The target here is an M48 family metallopeptidase from a bacterium, one of a family of zinc-dependent proteases, and the binder is a 70-residue miniprotein.

Target sequence: MFRWGRKRVRRRSRRTSSITKHYQEHKESARKLVLSRLGHFNQHYKLEWKRVAIRNQRRCWGSCSSLKNLNFNYKIQFLPTHLQDYIIVHELCHLTHLHHRREFWDLVAEQIPDYHLHVIELKTISKKGNFVEYVSTSTEIQRFTK

Starting binder sequence: MSEEIEYPYVDGLLEEAEKLISDDDKMNEFYNTMLDVAKIIKDPEELQKIMSEKFGVSLSKPVKGKLYAI

Predicted starting complex, target first:
Amino acid sequence: MFRWGRKRVRRRSRRTSSITKHYQEHKESARKLVLSRLGHFNQHYKLEWKRVAIRNQRRCWGSCSSLKNLNFNYKIQFLPTHLQDYIIVHELCHLTHLHHRREFWDLVAEQIPDYHLHVIELKTISKKGNFVEYVSTSTEIQRFTK
Amino acid sequence: MSEEIEYPYVDGLLEEAEKLISDDDKMNEFYNTMLDVAKIIKDPEELQKIMSEKFGVSLSKPVKGKLYAI
């Protein structure tokens, strides 16, 4: 595990400006990854979304709205691939089922049959202090403790 | 499952904010603040008022709509 956050950089700048620079530096690579994986999975699902946005969110990895706007945390690119794919398929399936009843999970399982393990893994990571644990499992993001 | 959170009234407010806030960092702050405040403030008109004042934007009245965030 690599911990980028161990390198206490630029204490004199505003905390938000350091985090903002990291987001700006990495958001386009996150966009490329997300659009590529969305396209891959959507060969199967053949769904339509209104917009995909990359965000710098504190509390979530992704979201889907009833207006078909998909949002993804730029930090998704620092997760293990199986979690990246699970989150992306999860939001994609919300375009069909904006709920978590059986129909939604059956749809997810068409491409991510072991989704249950990923739900547990994400929950465990979030309980351990969400941002720090995800930053701790990837290079640069691991340095953000707050 | 995990703690995916349903936000029943924020969808329209976020859509409106995106039309009014062009700065990416300010929009991220709006989004994060909205989700935090929406956990406490359940009245959609009060939520809209708080967010409009805090970010200096004139949001439309909230429109019913769901947002799911994982």

The starting design met the target with two helices and one strand. Helix 1 carried a row of acids: D11 hydrogen-bonded to the target's S65, E15 paired with K50, and E18 paired with R51 and R55. Helix 2 ran over the target's Y23, Q24 and K27 and the loop from N56 to R59, using D24, D25, N28, Y31, N32 and D36. Near the binder's C-terminus, K66, Y68 and I70 paired backbone to backbone with the target strand around W61 to C64 and with S66 beside it, while E4 reached the target's histidines H90, H94 and H100. Much of the target surface here is basic, and much of the binder facing it was acidic.

Structures and outcomes alike are computed, not measured: the effect of each swap was judged by comparing how a structure prediction model scored the interfaces. The starting design was the first working design, and a variant replaced it only by ranking higher.

The first step combined L35I, in helix 2, with A69R, in the C-terminal strand. The pair ranked lower than the working design, which stayed as it was. Residue 35 had no steady target contact before or after. A69 had rested on the target's C60; R69 touched C60 and S63, but the binder shifted, and E4 lost its hydrogen bonds to H90 and H94. A likely reason is size, since arginine is far bulkier than the alanine that had fitted there.

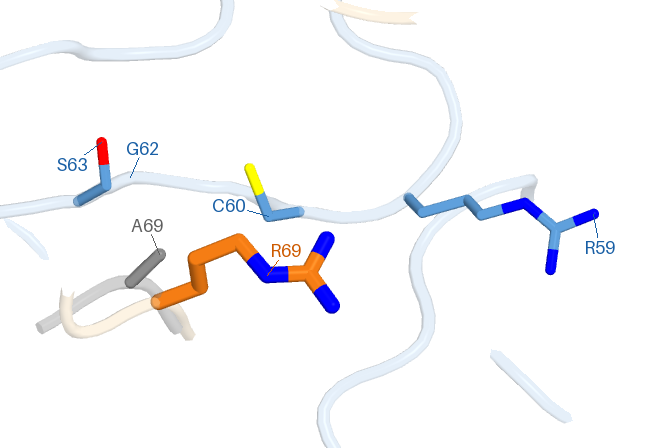
A69R beside the target's C60 and S63, with the old side chain in gray, the new one in orange and the target's residues in blue. Only one of the repeated predictions is pictured each time, with dashes for its possible hydrogen bonds; the text follows the consensus of the predictions, so the two can differ.

Next came D11E, in helix 1, with D24R, at the start of helix 2. This variant ranked far lower and was dropped. D11 had hydrogen-bonded to the target's S65 and packed against S65 and L67; D24 had hydrogen-bonded to Y23 and formed a salt bridge with K27. The model found no settled placement for the variant, so there are no new contacts to compare. Arginine at 24 would probably repel K27, but this step alone cannot separate the two swaps.

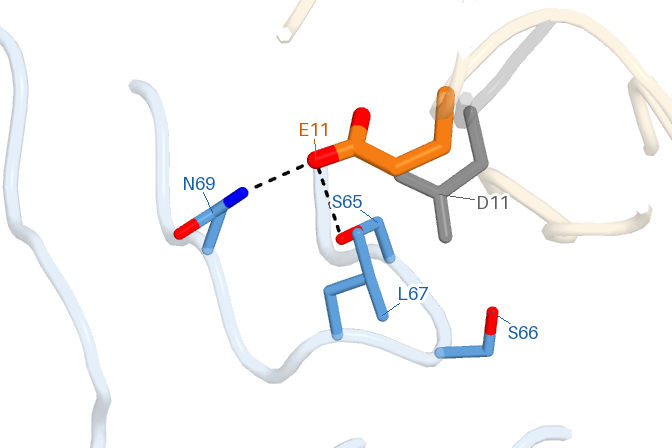
D11E in helix 1, near the target's S65, L67 and N69.

The third step changed two neighbors in helix 2, N32Y and T33I. The result ranked far lower, and the working design was kept. N32's side chain had hydrogen-bonded to the backbone of the target's N56 and R58 while packing against Q57 and R58; T33 had only grazed R58. Again the variant had no reliable pose. Tyrosine is much larger than asparagine and lacks its amide, so it probably could not take over the same role.

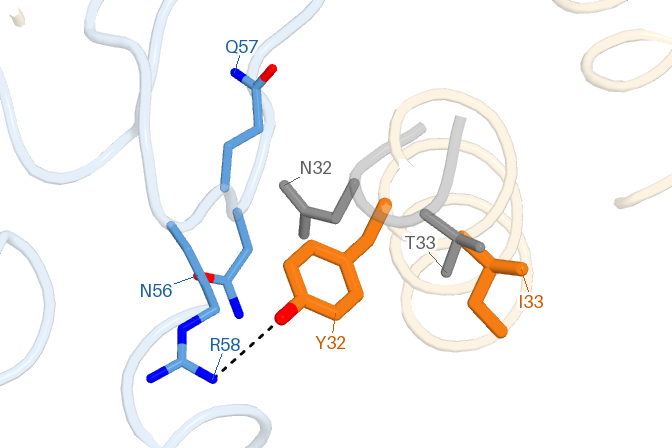
N32Y and T33I in helix 2, facing the target's N56, Q57 and R58.

E18I, in helix 1, was then tried with D25H, in helix 2. Together they ranked lower and were not carried forward. E18 had formed salt bridges with the target's R51 and R55; I18 merely packed against R51. D25 had packed against T20 and hydrogen-bonded to Q24, whereas H25 made only slight contact with T20. The loss of a negative charge facing two arginines may well have contributed, though the swaps were not tested apart.

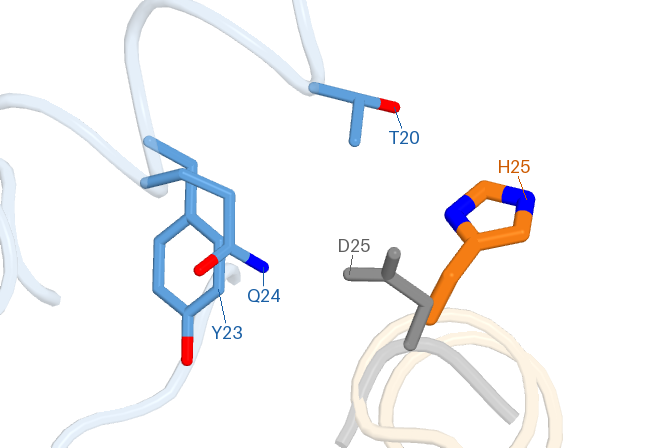
D25H in helix 2, near the target's T20, Y23 and Q24.

The next step was a single swap, N28K, in the middle of helix 2. It ranked far lower, and N28 was retained. N28 had packed against the target's N56, its side chain hydrogen-bonding to that residue's backbone. With lysine, the model no longer placed the binder with confidence. The longer, positively charged side chain probably does not fit where a compact amide had sat.

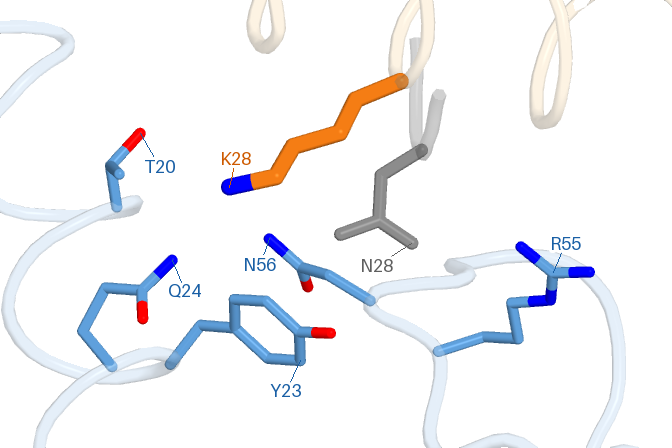
N28K in helix 2, close to the target's N56 and R55.

Two helix 1 positions changed next, with D11L and E15D. The pair ranked lower, leaving the working design unchanged. L11 still packed against the target's S65 and L67 but lost the hydrogen bond to S65, which a hydrocarbon side chain cannot make. D15 kept its hydrogen bond to N69 and exchanged its salt bridge with K50 for one with R51. Farther off, D24 lost its hydrogen bond to Y23, and K66 lost one of its backbone hydrogen bonds to S66. The two swaps' shares cannot be told apart.

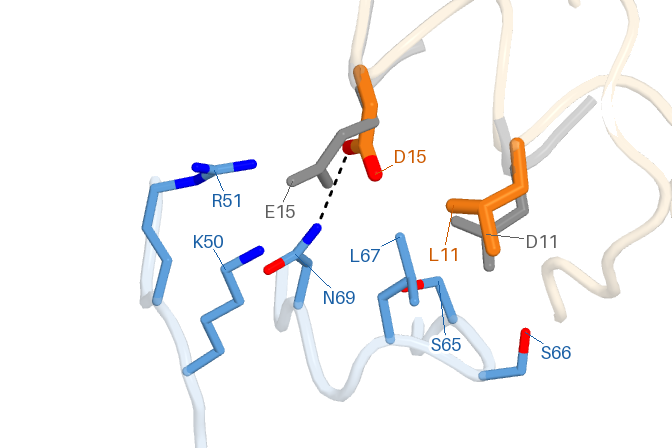
D11L and E15D in helix 1, near the target's K50, R51, S65, L67 and N69.

D11I was then combined with Y68F, in the C-terminal strand. This variant ranked far lower and was set aside. Y68 had paired through its backbone with the target's C64 and packed against L98 and H99, contacts that phenylalanine might have been expected to keep. D11's hydrogen bond to S65 is something isoleucine cannot make. No dependable pose emerged, and the earlier contacts do not explain so large a drop.

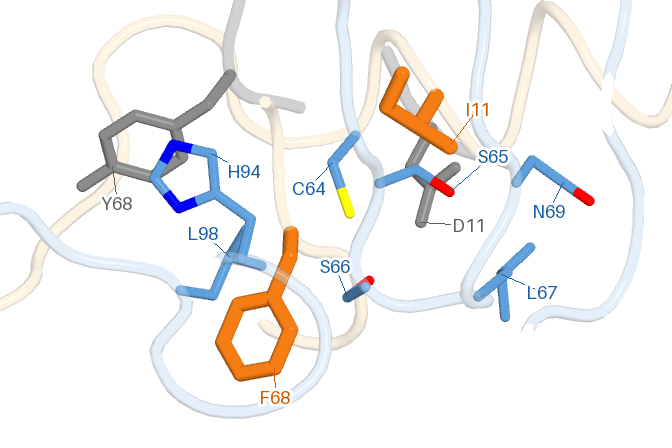
Y68F and D11I laid onto the earlier design's pose, near the target's C64, S65, L67 and L98.

The following step joined E18Q, in helix 1, to N32Q, in helix 2. It ranked lower, so both original residues stayed. Q18 hydrogen-bonded to the target's R55 in place of E18's salt bridges with R51 and R55. Q32 still packed against R58 but lost its contact with Q57 and both hydrogen bonds to the target's backbone. D24 also came away from Y23. Glutamine is neutral, so it cannot replace the charge pairing at 18; at 32, its extra length may have misplaced the amide.

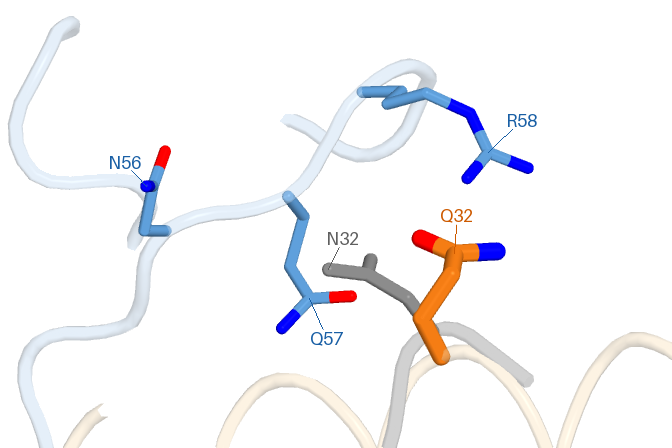
N32Q in helix 2, facing the target's N56, Q57 and R58.

K66Q, in the loop leading into the C-terminal strand, was tried alone. It ranked lower, and K66 remained. The backbone pairing with the target's S66 survived, but a second backbone hydrogen bond to S66 and the packing against L98 were lost. The binder also shifted: E4 lost its hydrogen bonds to H90 and H94, while E18 gained hydrogen bonds to N69 and N71, and E15 came to pack against S65. Glutamine's shorter side chain may simply not cover L98 as lysine did.

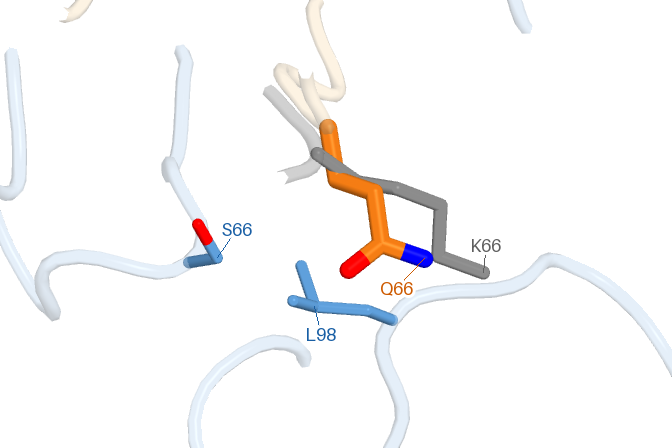
K66Q in the loop, near the target's S66 and L98.

D11E returned, this time by itself. It ranked level with the working design and so was not adopted. E11 kept every contact D11 had made with the target's S65 and L67 and added a hydrogen bond to N69, plausibly because glutamate is longer. Elsewhere, E18 lost its salt bridge with R51, and D24 its hydrogen bond to Y23. This result also makes D24R the likelier cause of the large drop when the two were paired.

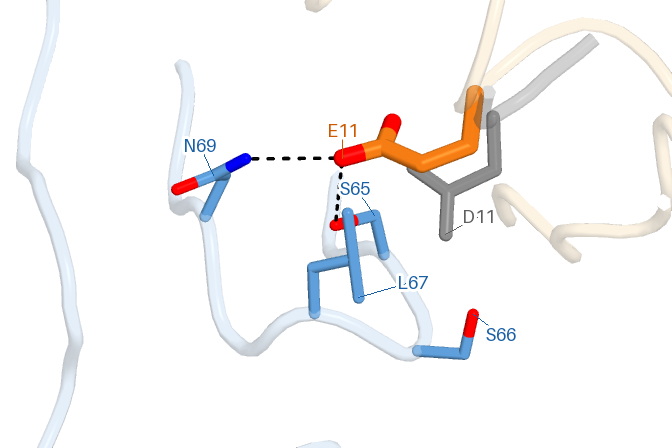
D11E in helix 1, near the target's S65, L67 and N69.

Another single swap, M27F, fell in helix 2. It too ranked about level, and M27 was kept. M27 had only brushed the target's R55, while F27 packed against it, as a broad aromatic ring can. In the same model, E15 lost its hydrogen bond to N69. One gain and one loss may have offset each other.

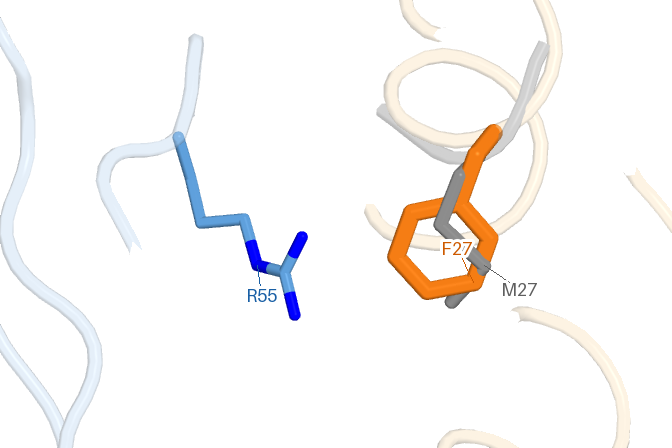
M27F in helix 2, beside the target's R55.

S22E, in the loop between helices 1 and 2, was tested alone. It made no clear difference in rank, and the working design was unchanged. Neither serine nor glutamate had a steady contact with the target, which fits so small an effect.

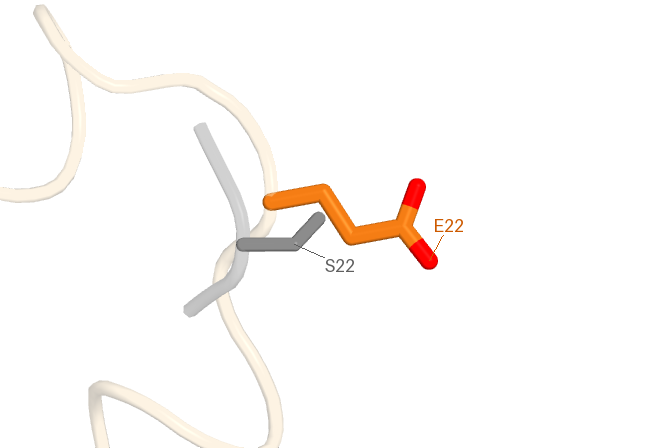
S22E in the loop between the first two helices, with no target residue close enough to be drawn.

E4F, in the N-terminal loop, was paired with D36E, near the end of helix 2. The variant ranked lower and was not kept. E4 had hydrogen-bonded to the target's H90, H94 and H100, despite lying near the like-charged E91; F4 packed against H90 and H100 without any hydrogen bond. D36 had formed salt bridges with R58 and R59, but E36 hardly reached R59. E15 lost its hydrogen bond to N69 as well. Because E36 kept the negative charge, side-chain length probably matters there too.

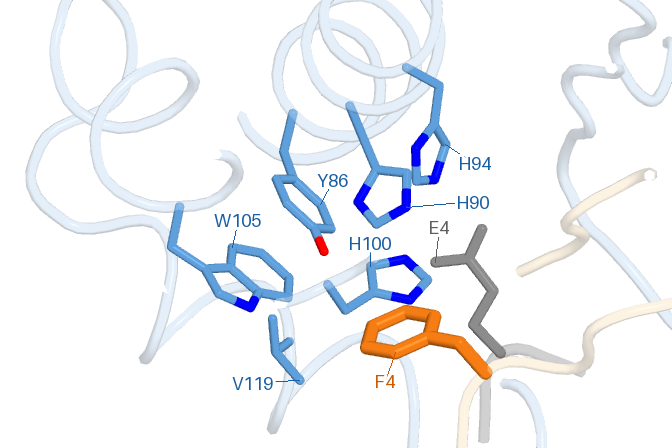
E4F in the N-terminal loop, near the target's H90, H94 and H100.

D11E appeared again, now with Q48R, in helix 3. The pair ranked higher and became the new working design. E11 made the same contacts as when tested alone, with hydrogen bonds to the target's S65 and N69 and packing on S65 and L67. Residue 48 had no steady target contact as either glutamine or arginine. Since D11E alone had ranked level, the gain came from Q48R or from the combination, and the contacts do not show how.

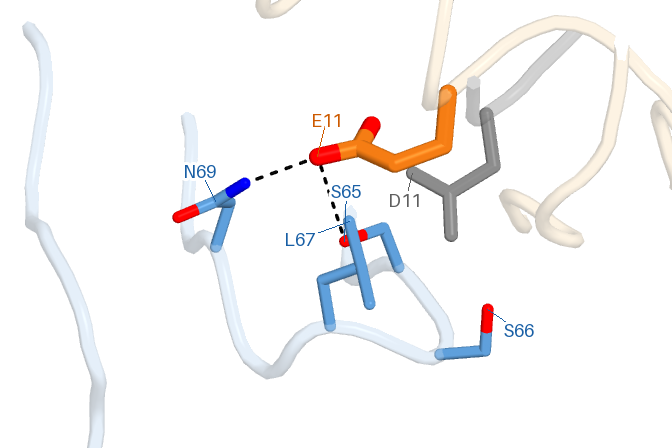
D11E in helix 1, near the target's S65, L67 and N69.

To that design the next step added S22E, in the loop, and V37L, in helix 2. This variant ranked higher, and both swaps were carried forward. Neither position touched the target steadily before or after. Elsewhere, E15 gained a salt bridge with R51, and Y31 a hydrogen bond to N71. S22E had ranked level in the earlier background, which points toward V37L or the pairing without settling it. Leucine's slightly larger side chain may have adjusted how the helix sits.

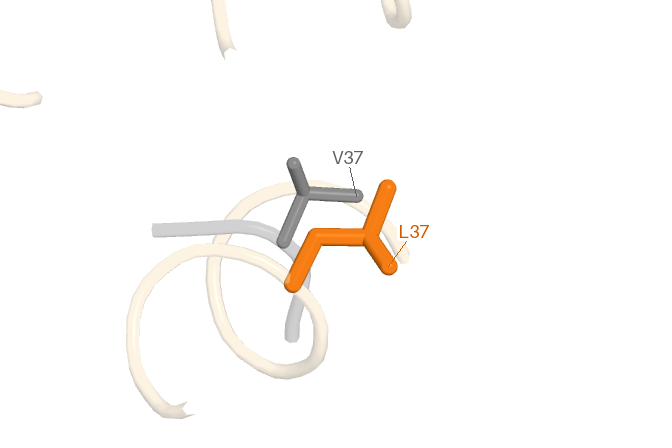
V37L in helix 2, with no target residue close enough to be drawn.

D25Q, in helix 2, was then combined with Y68E, in the C-terminal strand. The result ranked far lower and was rejected. D25 had packed against the target's T20 and hydrogen-bonded to Q24; Y68 had paired with C64 through its backbone and packed against L98 and H100. The model offered no trustworthy pose to compare. Glutamate has no aromatic ring to cover L98 and H100, which may be part of the reason, but D25Q was not tested separately.

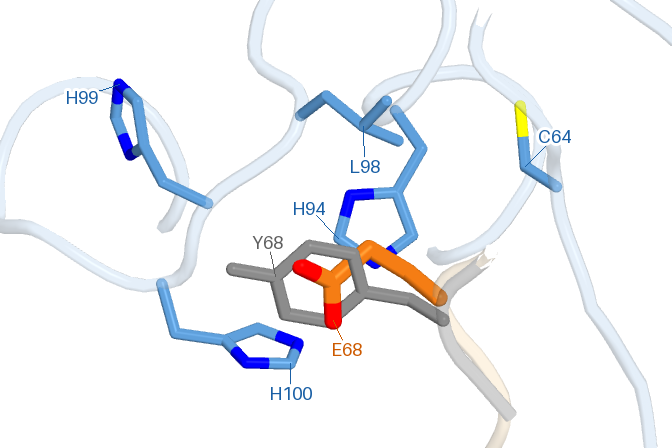
Y68E in the C-terminal strand, near the target's C64, L98 and H100.

Next, E29D in helix 2 was joined by G65S in the loop before the C-terminal strand. The pair ranked far lower, and the working design stood. E29 had formed a salt bridge with the target's R58, but D29 made no steady contact, probably because aspartate is shorter. The binder's new S65 packed against the target's L67, where G65 had barely met S66. Meanwhile E15 lost its contacts with L67 and N69, I70 lost L122, and M1 moved onto H116. Which swap cost more is unknown.

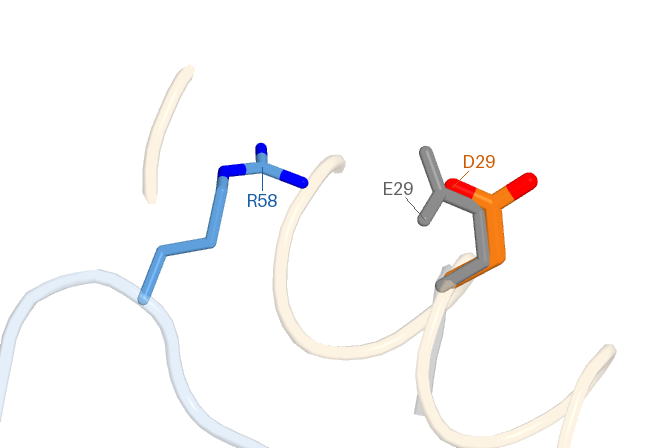
E29D in helix 2, facing the target's R58.

Y31F, in helix 2, was a single swap that removed one hydroxyl group. It ranked higher and was carried forward. Y31 had packed against the target's R55, Q57 and N71 and hydrogen-bonded to S63 and N71. F31 gave up both hydrogen bonds but kept all the packing. N28 also came to pack against R55, while I70 lost L122. Perhaps the ring contributed more than the hydroxyl, whose burial can carry a cost.

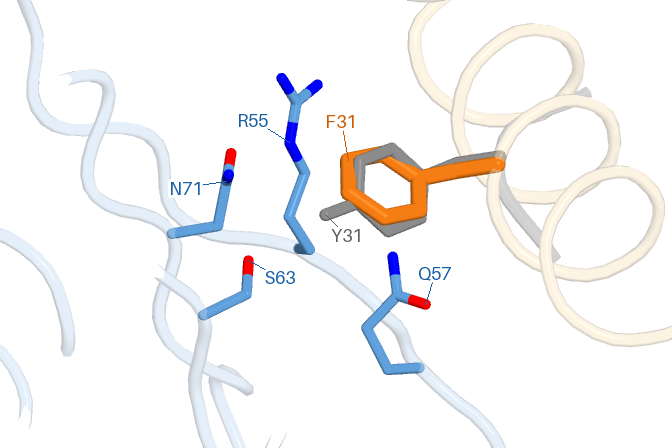
Y31F in helix 2, near the target's R55, Q57, S63 and N71.

D36N, in helix 2, was then tried with A69L, in the C-terminal strand. Together they ranked far lower, so neither was kept. D36 had formed salt bridges with the target's R58 and R59; N36, being neutral, managed only a hydrogen bond to R59. L69 still packed against C60, as alanine had. E18 regained its salt bridge with R51 and I70 touched W61 and I87, but E29 lost its salt bridge with R58, E15 its packing on L67, and N28 its packing on R55. The shares of the two swaps remain unresolved.

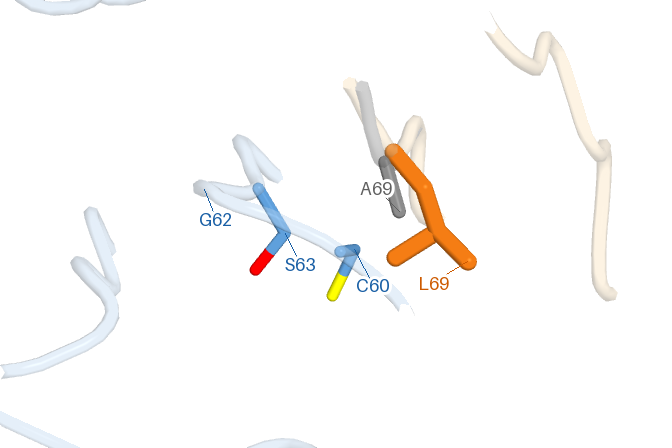
A69L in the C-terminal strand, near the target's C60, G62 and S63.

The best design overall was therefore the one carrying D11E, S22E, Y31F, V37L and Q48R, which ranked far higher than the starting design.

Final binder sequence: MSEEIEYPYVEGLLEEAEKLIEDDDKMNEFFNTMLDLAKIIKDPEELRKIMSEKFGVSLSKPVKGKLYAI

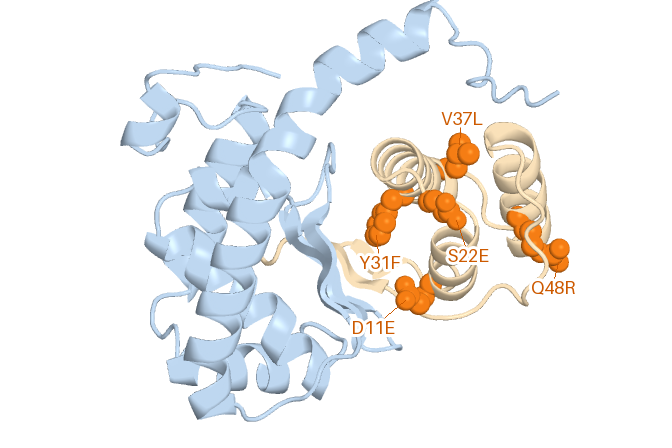
The whole final complex, with the target in pale blue, the binder in pale orange and the side chains that differ from the start shown as orange spheres.

What the predictions favor for this target is an acidic helical face, a few well-placed amides and a snug C-terminal strand. In helix 1, position 11 suits an acid that can hydrogen-bond to the target's S65; leucine and isoleucine there came only in variants that ranked lower. Glutamates at 15 and 18 face K50, R51 and R55, and both neutral replacements at 18 belonged to lower-ranking pairs.

In helix 2, D24 sits well beside the target's K27, and a positive charge there is best avoided. N28 has the clearest support, because lysine alone caused a large drop. N32 appears to need its exact size and amide, since neither tyrosine nor glutamine preserved its contacts. E29 and D36 face R58 and R59, where both charge and length seem to matter, although every test of them included a second swap. Position 31 favors an aromatic ring, with phenylalanine predicted to serve better than tyrosine.

In the C-terminal segment, K66 is worth keeping for its cover over L98. Tyrosine at 68 and a small residue at 69 look safest, though their replacements were always tested in company. Finally, residues that never touch the target still deserve attention: the swaps at 22, 37 and 48 came in with pairs that ranked higher, for reasons the contacts leave open.